The target was a DUF4352 domain-containing protein from Paenibacillus.

Target sequence: MDAAGETVKEEPSKEAATEPAKEEPKEVSNKPGEKFTLGDWEVVLDSFEFDQKVSADMFSSSADEGNKFLILNYTVTNNGKEAKDFTSIIGGVSMKAIFKEEYEYNYTVTMIDGDLGTGSIKPLATKSGFVVIEVPDSVADSKESLVVKLEDKDKAQITLR

Starting minibinder sequence: NIKTFTFIIYVIIDKKYLKEKGITNKDILDELKSIKKYPFELVKSLYPKDPFTPDLKIKIYFQ

Modelled complex:
């Protein structure tokens, strides 16, 4: 598999300037609304939006000044045999937003009701809730590419724009 | 003229220590669920006639 030549070997061969076409033959990118599998998870990103804050009941959490929350609204089903966390403070699915194929942003757990990181999901149970990724305003307001990459046993991604 | 209290909880995690002590994600979540009530209770105590919703930020760092 000759990925357009951009290998960094022991010889510090300069990245070949000939990687004008990137092949990504392995990962099929999903769209919002499409059901896909990730390990034992069955996942749908129902919608996404950008907002300054998330709130539920008497609790609120805001992004830092100059940033917005990318809010990912999911419905997930645990098809495994044990309760497990989709997102969590330690463990869970690896999930990052990738901007312009080069800038990475990790999710956090807000502890606001509805945040999927606040509890485990029983075997064969389905839960809807959100995940929050804080990004700079310039990323939120851009038209450039934004992809969510997920990993848990295997890999998946979702193209947001 | 808008009043706000921002409460930032820093969770600094040493994964090796957590493993050594058998501390789980659930243990951390249970502690945070207990702590997150404090900002609202403080605002209500200080502004009993007109309490507002404080801003709660959780900052998680691994070392």
């Amino acid at each position: 598999m000759d990925a357009a030549g951009e290998t960094v070997k022991e010889e510090p061969s300069k990245e070949a300037a000939t990687e004008p076409a990137k092949e990504e033959p392995k990962e099929v990118s999903n769209k919002p609304g499409e059901k896909f599998t990730l390990g034992d998870w069955e996942v749908v990103l129902d919608s996404f939006e950008f907002d300054q804050k998330v709130s539920a009941d008497m609790f609120s959490s805001s992004a830092d000044e100059g940033n917005k929350f990318l809010i990912l609204n999911y419905t997930v089903t645990n098809n495994g045999k044990e309760a497990k966390d989709f997102t969590s403070i330690i463990g869970g699915v690896s999930m990052k937003a990738i901007f312009k194929e080069e800038y990475e942003y990790n999710y956090t757990v807000t502890m606001i009701d509805g945040d999927l990181g606040t509890g485990s999901i029983k075997p064969l149970a389905t839960k809807s809730g959100f995940v929050v990724i804080e990004v700079p305003d310039s990323v939120a307001d851009s038209k450039e590419s934004l992809v969510v990459k997920l990993e848990d046993k295997d890999k998946a991604q979702i193209t947001l724009r | 003229n808008i009043k706000t209290f921002t409460f930032i909880i820093y969770v600094i995690i040493d994964k090796k220590y957590l493993k050594e002590k058998g501390i789980t994600n659930k243990d951390i979540l249970d502690e945070l669920k207990s702590i997150k009530k404090y900002p609202f209770e403080l605002v209500k105590s200080l502004y009993p006639k007109d309490p507002f919703t404080p801003d709660l930020k959780i900052k998680i760092y691994f070392q």

Everything said here about structures and binding came from computational prediction, and none of it was measured.

## Variant 1: K59→Y

In the predictions, K59→Y appeared to compromise binding. Binder K59, on the second strand, had formed a salt bridge with target D64, which tyrosine replaced with a hydrogen bond. The binder's F40 and P54 gained contacts with the target strand at F59 and S60, while its I58 lost contact with target T110. A neutral hydroxyl was probably a poorer partner for the aspartate than a positive charge. The starting sequence remained the working design.

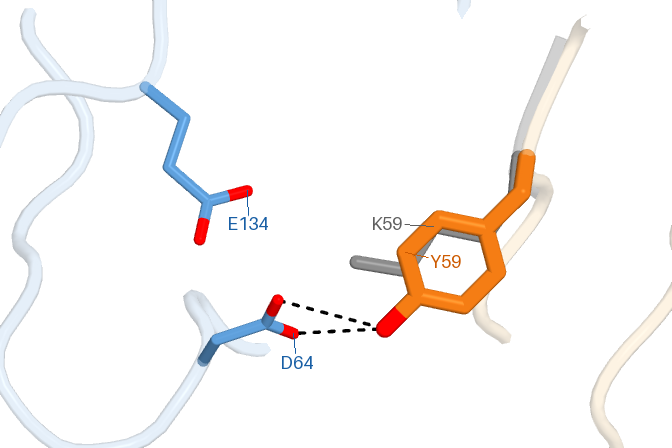
K59→Y with target D64 and E134, showing the old side chain in gray, the new one in orange and target residues in blue. Here and below, any dashes link polar atoms that lie close in one sampled model; a bond that most other predictions lack is treated as absent in the text.

## Variant 2: K36→F

Applied to the working design, K36→F was predicted to disfavor binding strongly. From the binder's second helix, the lysine had lain against target F59, hydrogen-bonded to the backbone of M111 and formed a salt bridge with D113. Phenylalanine held no stable contact, and binder K33 also lost its hydrogen bond to the backbone of target T118. The site seemed to suit a flexible chain with a polar tip, which a rigid ring could not imitate.

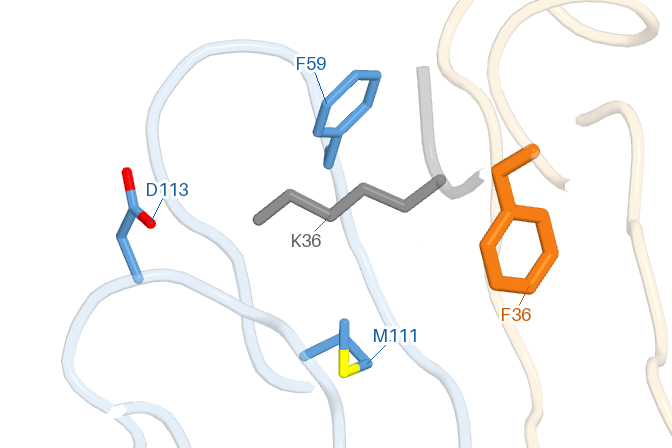
K36→F with target F59, M111 and D113.

## Variant 3: N25→W

The effect of N25→W was a sharp fall in predicted affinity. Binder N25, also on the second helix, had hydrogen-bonded to target D85 and to the backbone of I89 and I90, while resting against I90. The variant could not be placed on the target with confidence, so its contacts were unknown. Tryptophan was plausibly too bulky for a position so close to the loop backbone, and could not reproduce the amide's bonding pattern.

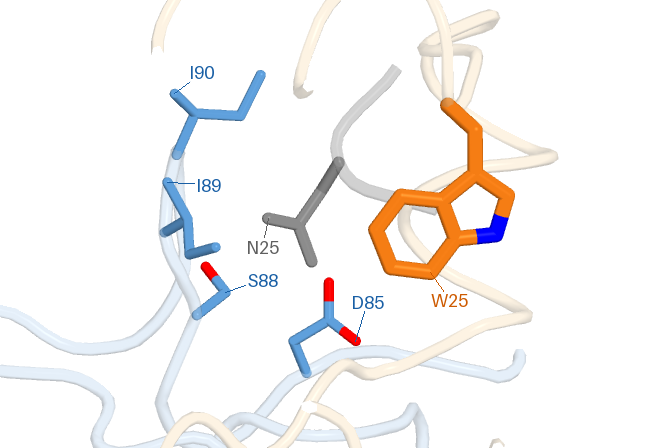
N25→W, superimposed on the earlier design's pose, with target D85, S88, I89 and I90.

## Variant 4: F62→S

Carrying F62→S, the modelled complex appeared far less stable than that of the working design. Near the end of the binder's second strand, F62 had joined I13, L18 and I28 in covering target I90. Serine made no lasting contact. Removing the ring probably weakened this hydrophobic cluster, and may also have loosened the binder's own fold.

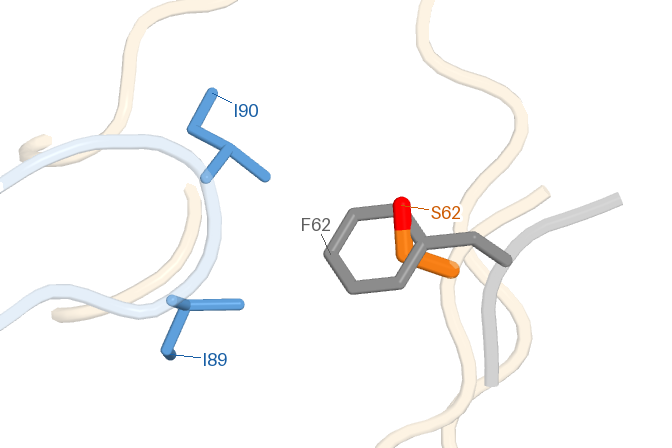
F62→S with target I89 and I90.

## Variant 5: P54→L

Examined in silico, P54→L looked like an upgrade in binding. The proline, on the binder's second strand, had only grazed target S60. Leucine formed backbone-to-backbone hydrogen bonds with target M58 and S60 and packed against M58 and F59. Unlike proline, it has a backbone NH to donate, so the gain probably reflected better strand pairing together with added hydrophobic contact.

Nearby, binder F52 and T53 came into contact with target M58, and binder D55 bonded to target S60. The improvement came despite some losses, including the salt bridge from binder K36 to target D113. This variant became the working design.

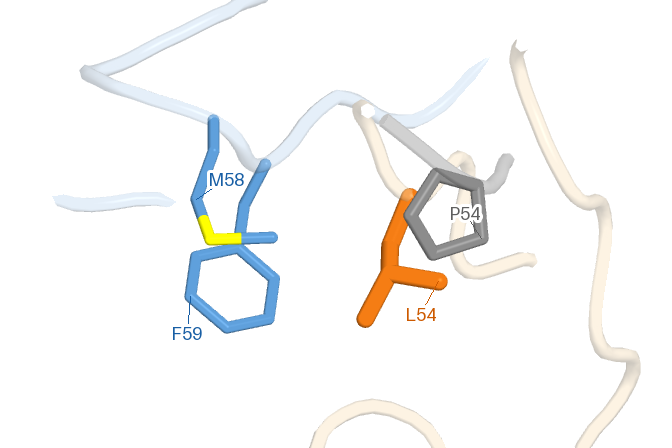
P54→L with target M58 and F59.

## Variant 6: T53→I

According to the calculations, T53→I was neutral for binding. Both threonine and isoleucine packed against target M58, although the binder's L54 lost its own contact with that methionine. The two side chains share a β-branched shape, and the hydroxyl apparently mattered little. The working design kept threonine.

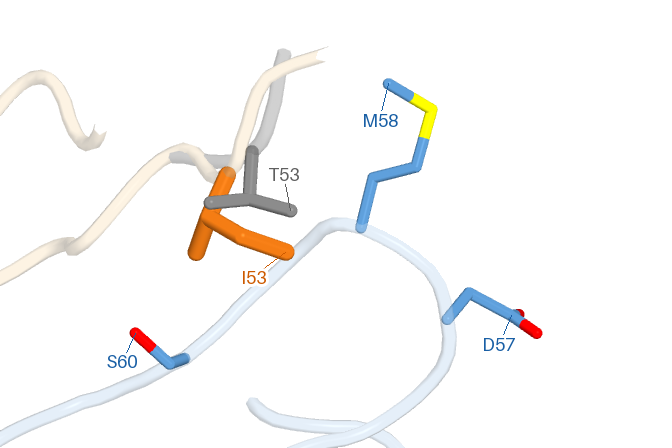
T53→I with target D57, M58 and S60.

## Variant 7: L56→I

Introduced into the working design, L56→I was predicted to be binding-neutral. Either residue packed against target F59, paired with the backbone of S60 and hydrogen-bonded through its own backbone to S61. Much of this strand position's contribution thus seemed to come from the main chain, with either aliphatic isomer serving as the side chain. Leucine was retained.

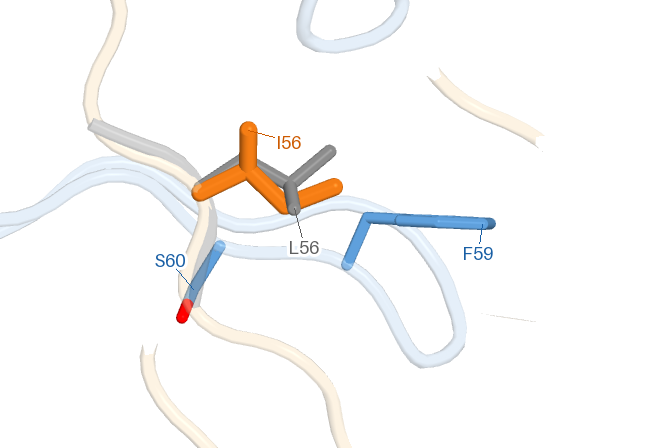
L56→I with target F59 and S60.

## Variant 8: L54→D

What L54→D did was to lower the predicted affinity substantially. Aspartate still touched target F59 and bonded with S60, but lost both the packing and the backbone pairing that leucine had made with M58. Binder F52 also lost contact with that methionine. A free backbone NH was evidently insufficient at this position. Aspartate favors strands only weakly, and its charge was probably ill suited to the nonpolar surface of target M58 and F59.

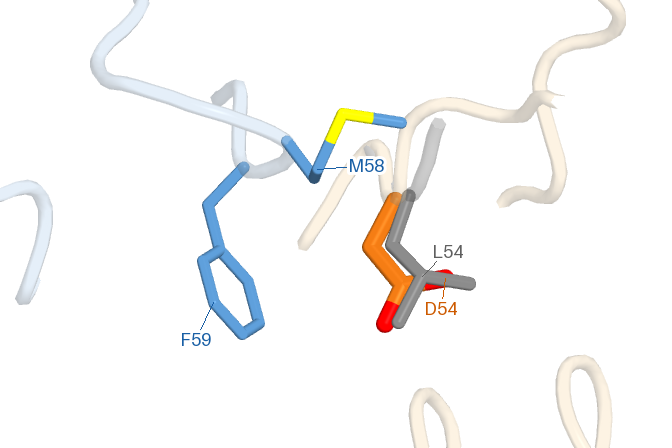
L54→D with target M58 and F59.

## Variant 9: K57→M

With K57→M, the predicted complex appeared much less stable than that of the working design. Binder K57 had lain along target S62 and formed a salt bridge with D64, and without it the model found no reliable binding arrangement. Methionine keeps a long, flexible chain but carries no charge. As with binder K59, the result suggested that target D64 was best met by a cation.

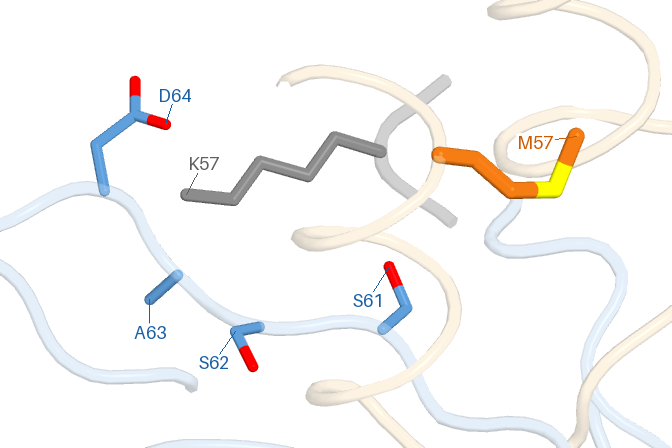
K57→M, superimposed on the earlier design's pose, with target S61, S62, A63 and D64.

## Variant 10: N25→D

Tested computationally, N25→D looked like a step down in binding. Aspartate kept the hydrogen bonds to the backbone of target I89 and I90, added one to S88 and fitted closely against the loop. However, the asparagine's hydrogen bond to target D85 gave way to a close approach between negative charges. Since the shape hardly changed, repulsion was the likely cause.

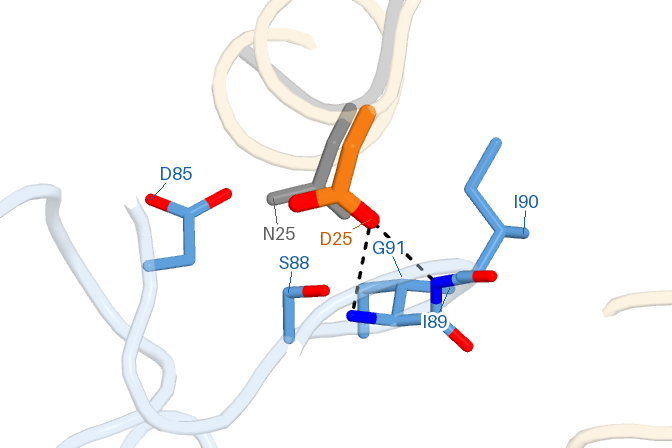
N25→D with target D85, S88, I89, I90 and G91.

## Variant 11: L18→N

In the models, L18→N appeared to weaken binding. Leucine, on the binder's first helix, had packed against target I90, which asparagine scarcely reached. Binder F62 lost its contact with I90 as well. A polar amide was presumably a poor cover for this isoleucine, in keeping with the result of F62→S.

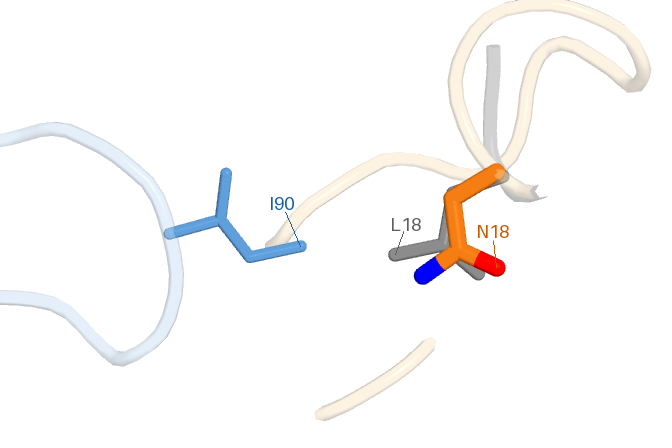
L18→N with target I90.

## Variant 12: L29→V

Applied to the working design, L29→V left predicted binding about the same. On the binder's second helix, leucine had touched target I89, M111 and T118, whereas the shorter valine no longer reached I89. Binder N25 also changed partners, giving up target D85 and I90 for hydrogen bonds to S88 and the backbone of G117. The new contacts may have offset those lost. The working design kept leucine.

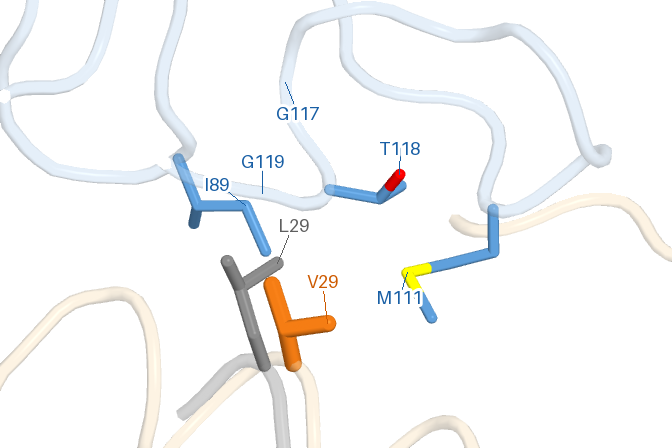
L29→V with target I89, M111, G117, T118 and G119.

## Variant 13: D55→E

The consequence of D55→E was a lower predicted affinity. Like aspartate, glutamate hydrogen-bonded to target S60 and S62, including the backbone of S62, and packed against S61 and S62. Elsewhere, binder T53 lost contact with target M58 and binder K36 regained its salt bridge with target D113. These contacts did not explain the decline, though a longer side chain may have been more costly to hold against the serines.

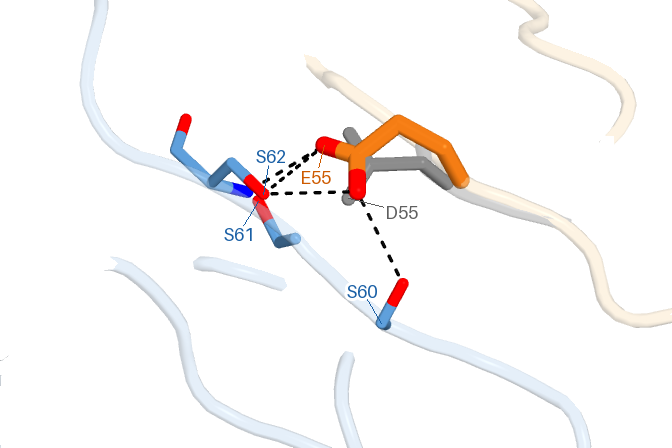
D55→E with target S60, S61 and S62.

## Variant 14: F52→Y

Bearing F52→Y, the computed complex appeared less stable than that of the working design. Tyrosine packed against target M58 as phenylalanine had, but its neighbors on the binder strand, T53 and L54, both lost contact with that residue. The added hydroxyl may have shifted this end of the strand enough to loosen its hold on the methionine.

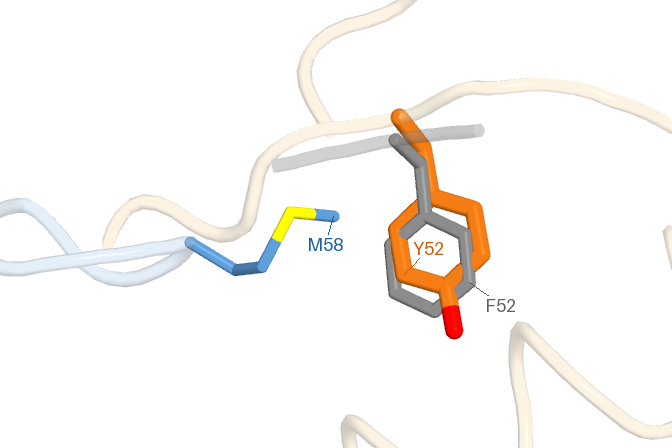
F52→Y with target M58.

## Variant 15: P39→L

Assessed in silico, P39→L looked like a gain in binding. Neither residue at this position in the binder's second helix made a persistent contact with the target, so any effect was presumably indirect. Binder K36 recovered its salt bridge with target D113, binder F40 packed against target F59, and binder K57 bonded to the backbone of target S62. Binder L54 lost its packing against target M58.

Proline interrupts helical hydrogen bonding, and leucine may have steadied the segment that presents K36 and F40. This variant, P54→L/P39→L relative to the start, became the working design.

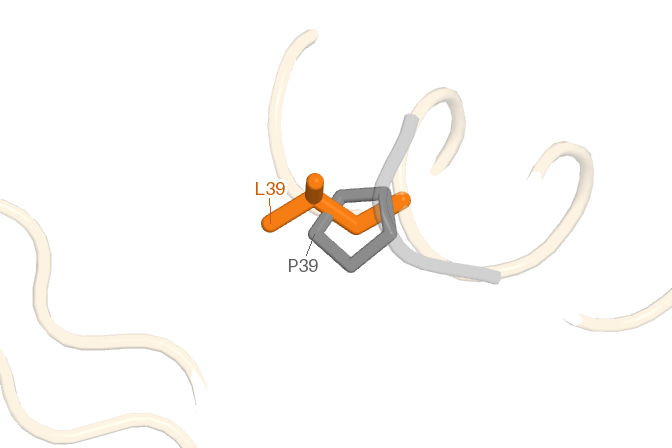
P39→L, with no target residue near enough to be drawn.

## Variant 16: K33→F

By the predictions, K33→F appeared neutral for binding. The lysine, on the binder's second helix, had packed against target M111 and hydrogen-bonded to the backbone of T118. Phenylalanine packed against both, so nonpolar contact may have compensated for the lost bond. The same substitution at binder position 36 had left the ring without a partner. Lysine was retained.

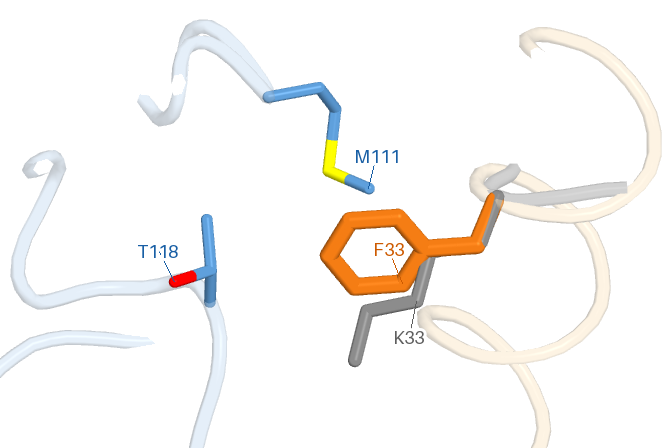
K33→F with target M111 and T118.

## Variant 17: N25→Y

Placed in the working design, N25→Y was predicted to disfavor binding. Tyrosine rested against target I90 but made none of the asparagine's hydrogen bonds to D85 or to the backbone of I89 and I90. Binder I28 also lost contact with target I90, and binder K33 with target M111. Together with the tryptophan and aspartate variants, this suggested that the loop preferred a small, polar, uncharged residue.

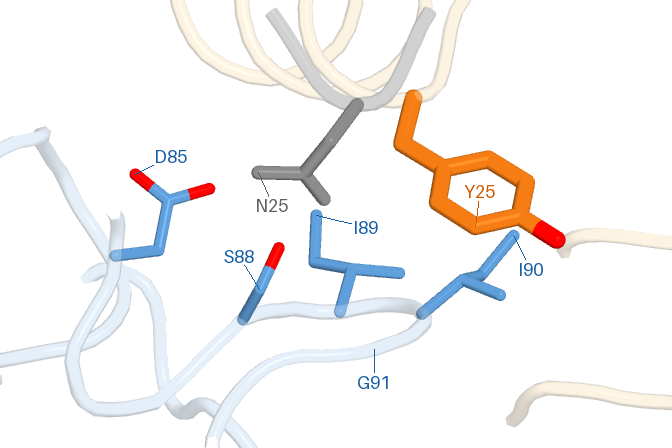
N25→Y with target D85, S88, I89, I90 and G91.

## Variant 18: F40→Y

The mutation F40→Y kept the predicted affinity essentially unchanged. Phenylalanine, on the binder's second helix, had touched target M58 and F59, whereas tyrosine touched only M58. An aromatic ring against the methionine seemed sufficient, and the hydroxyl was tolerated better here than at binder position 52. The working design kept phenylalanine.

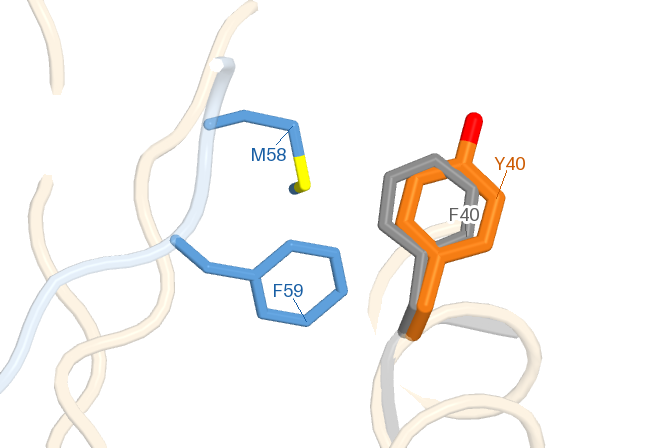
F40→Y with target M58 and F59.

## Variant 19: D55→T

Carrying D55→T, the modelled complex appeared about as stable as that of the working design. Threonine kept the hydrogen bond to target S60 but lost the aspartate's contacts with S61 and S62, and binder K57 lost its bonds to the backbone of target S62 and A63. Threonine's preference for strands may have offset these losses. Set beside D55→E, the result suggested that a short side chain mattered more than a negative charge. Aspartate was retained.

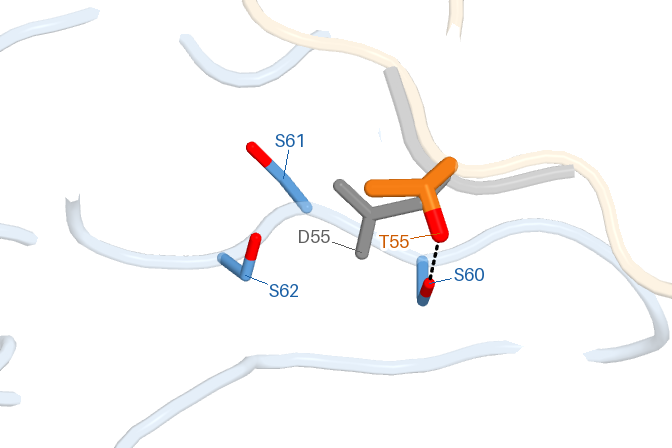
D55→T with target S60, S61 and S62.

## The final design

The best design overall was P54→L/P39→L. Its interface was modelled with confidence, and it was predicted to bind far better than the starting sequence.

Final sequence: NIKTFTFIIYVIIDKKYLKEKGITNKDILDELKSIKKYLFELVKSLYPKDPFTLDLKIKIYFQ

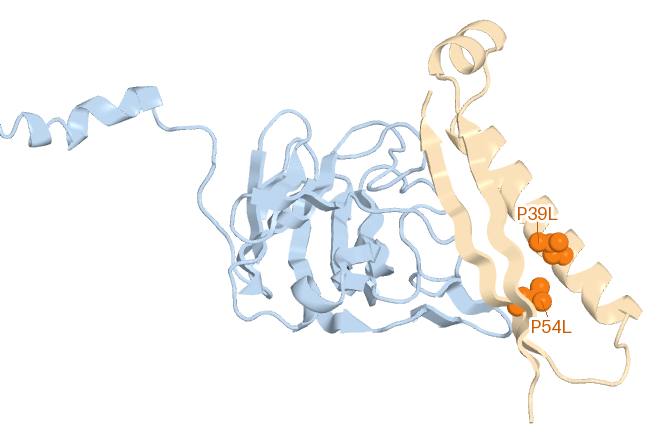
The whole final complex, with the target in pale blue, the binder in pale orange and the side chains that differ from the start as orange spheres.

## What the target preferred

The predictions favored a binder strand paired with target residues M58 to S62 through the backbone of binder positions 54 and 56. Leucine suited position 54 better than proline and far better than aspartate, while position 56 accepted leucine or isoleucine. Around target M58, the models preferred phenylalanine to tyrosine at binder position 52 and accepted either at 40. The target's serines were best faced by a short polar residue at binder position 55, aspartate or threonine rather than glutamate.

The target's acidic loop residues favored lysines, at binder positions 57 and 59 for D64 and at 36 for D113 and the backbone of M111. Uncharged replacements lowered predicted binding at each. Target I89, I90 and M111 called for hydrophobic cover, and polar substitutions at binder L18 or F62, beside I90, were costly. Binder position 25 favored asparagine, with aromatic bulk and a negative charge near target D85 both to be avoided. Binder positions 29, 33 and 53 tolerated the substitutions tried. Finally, the predictions favored leucine over proline in the helix at binder position 39, even though that residue had no direct hold on the target.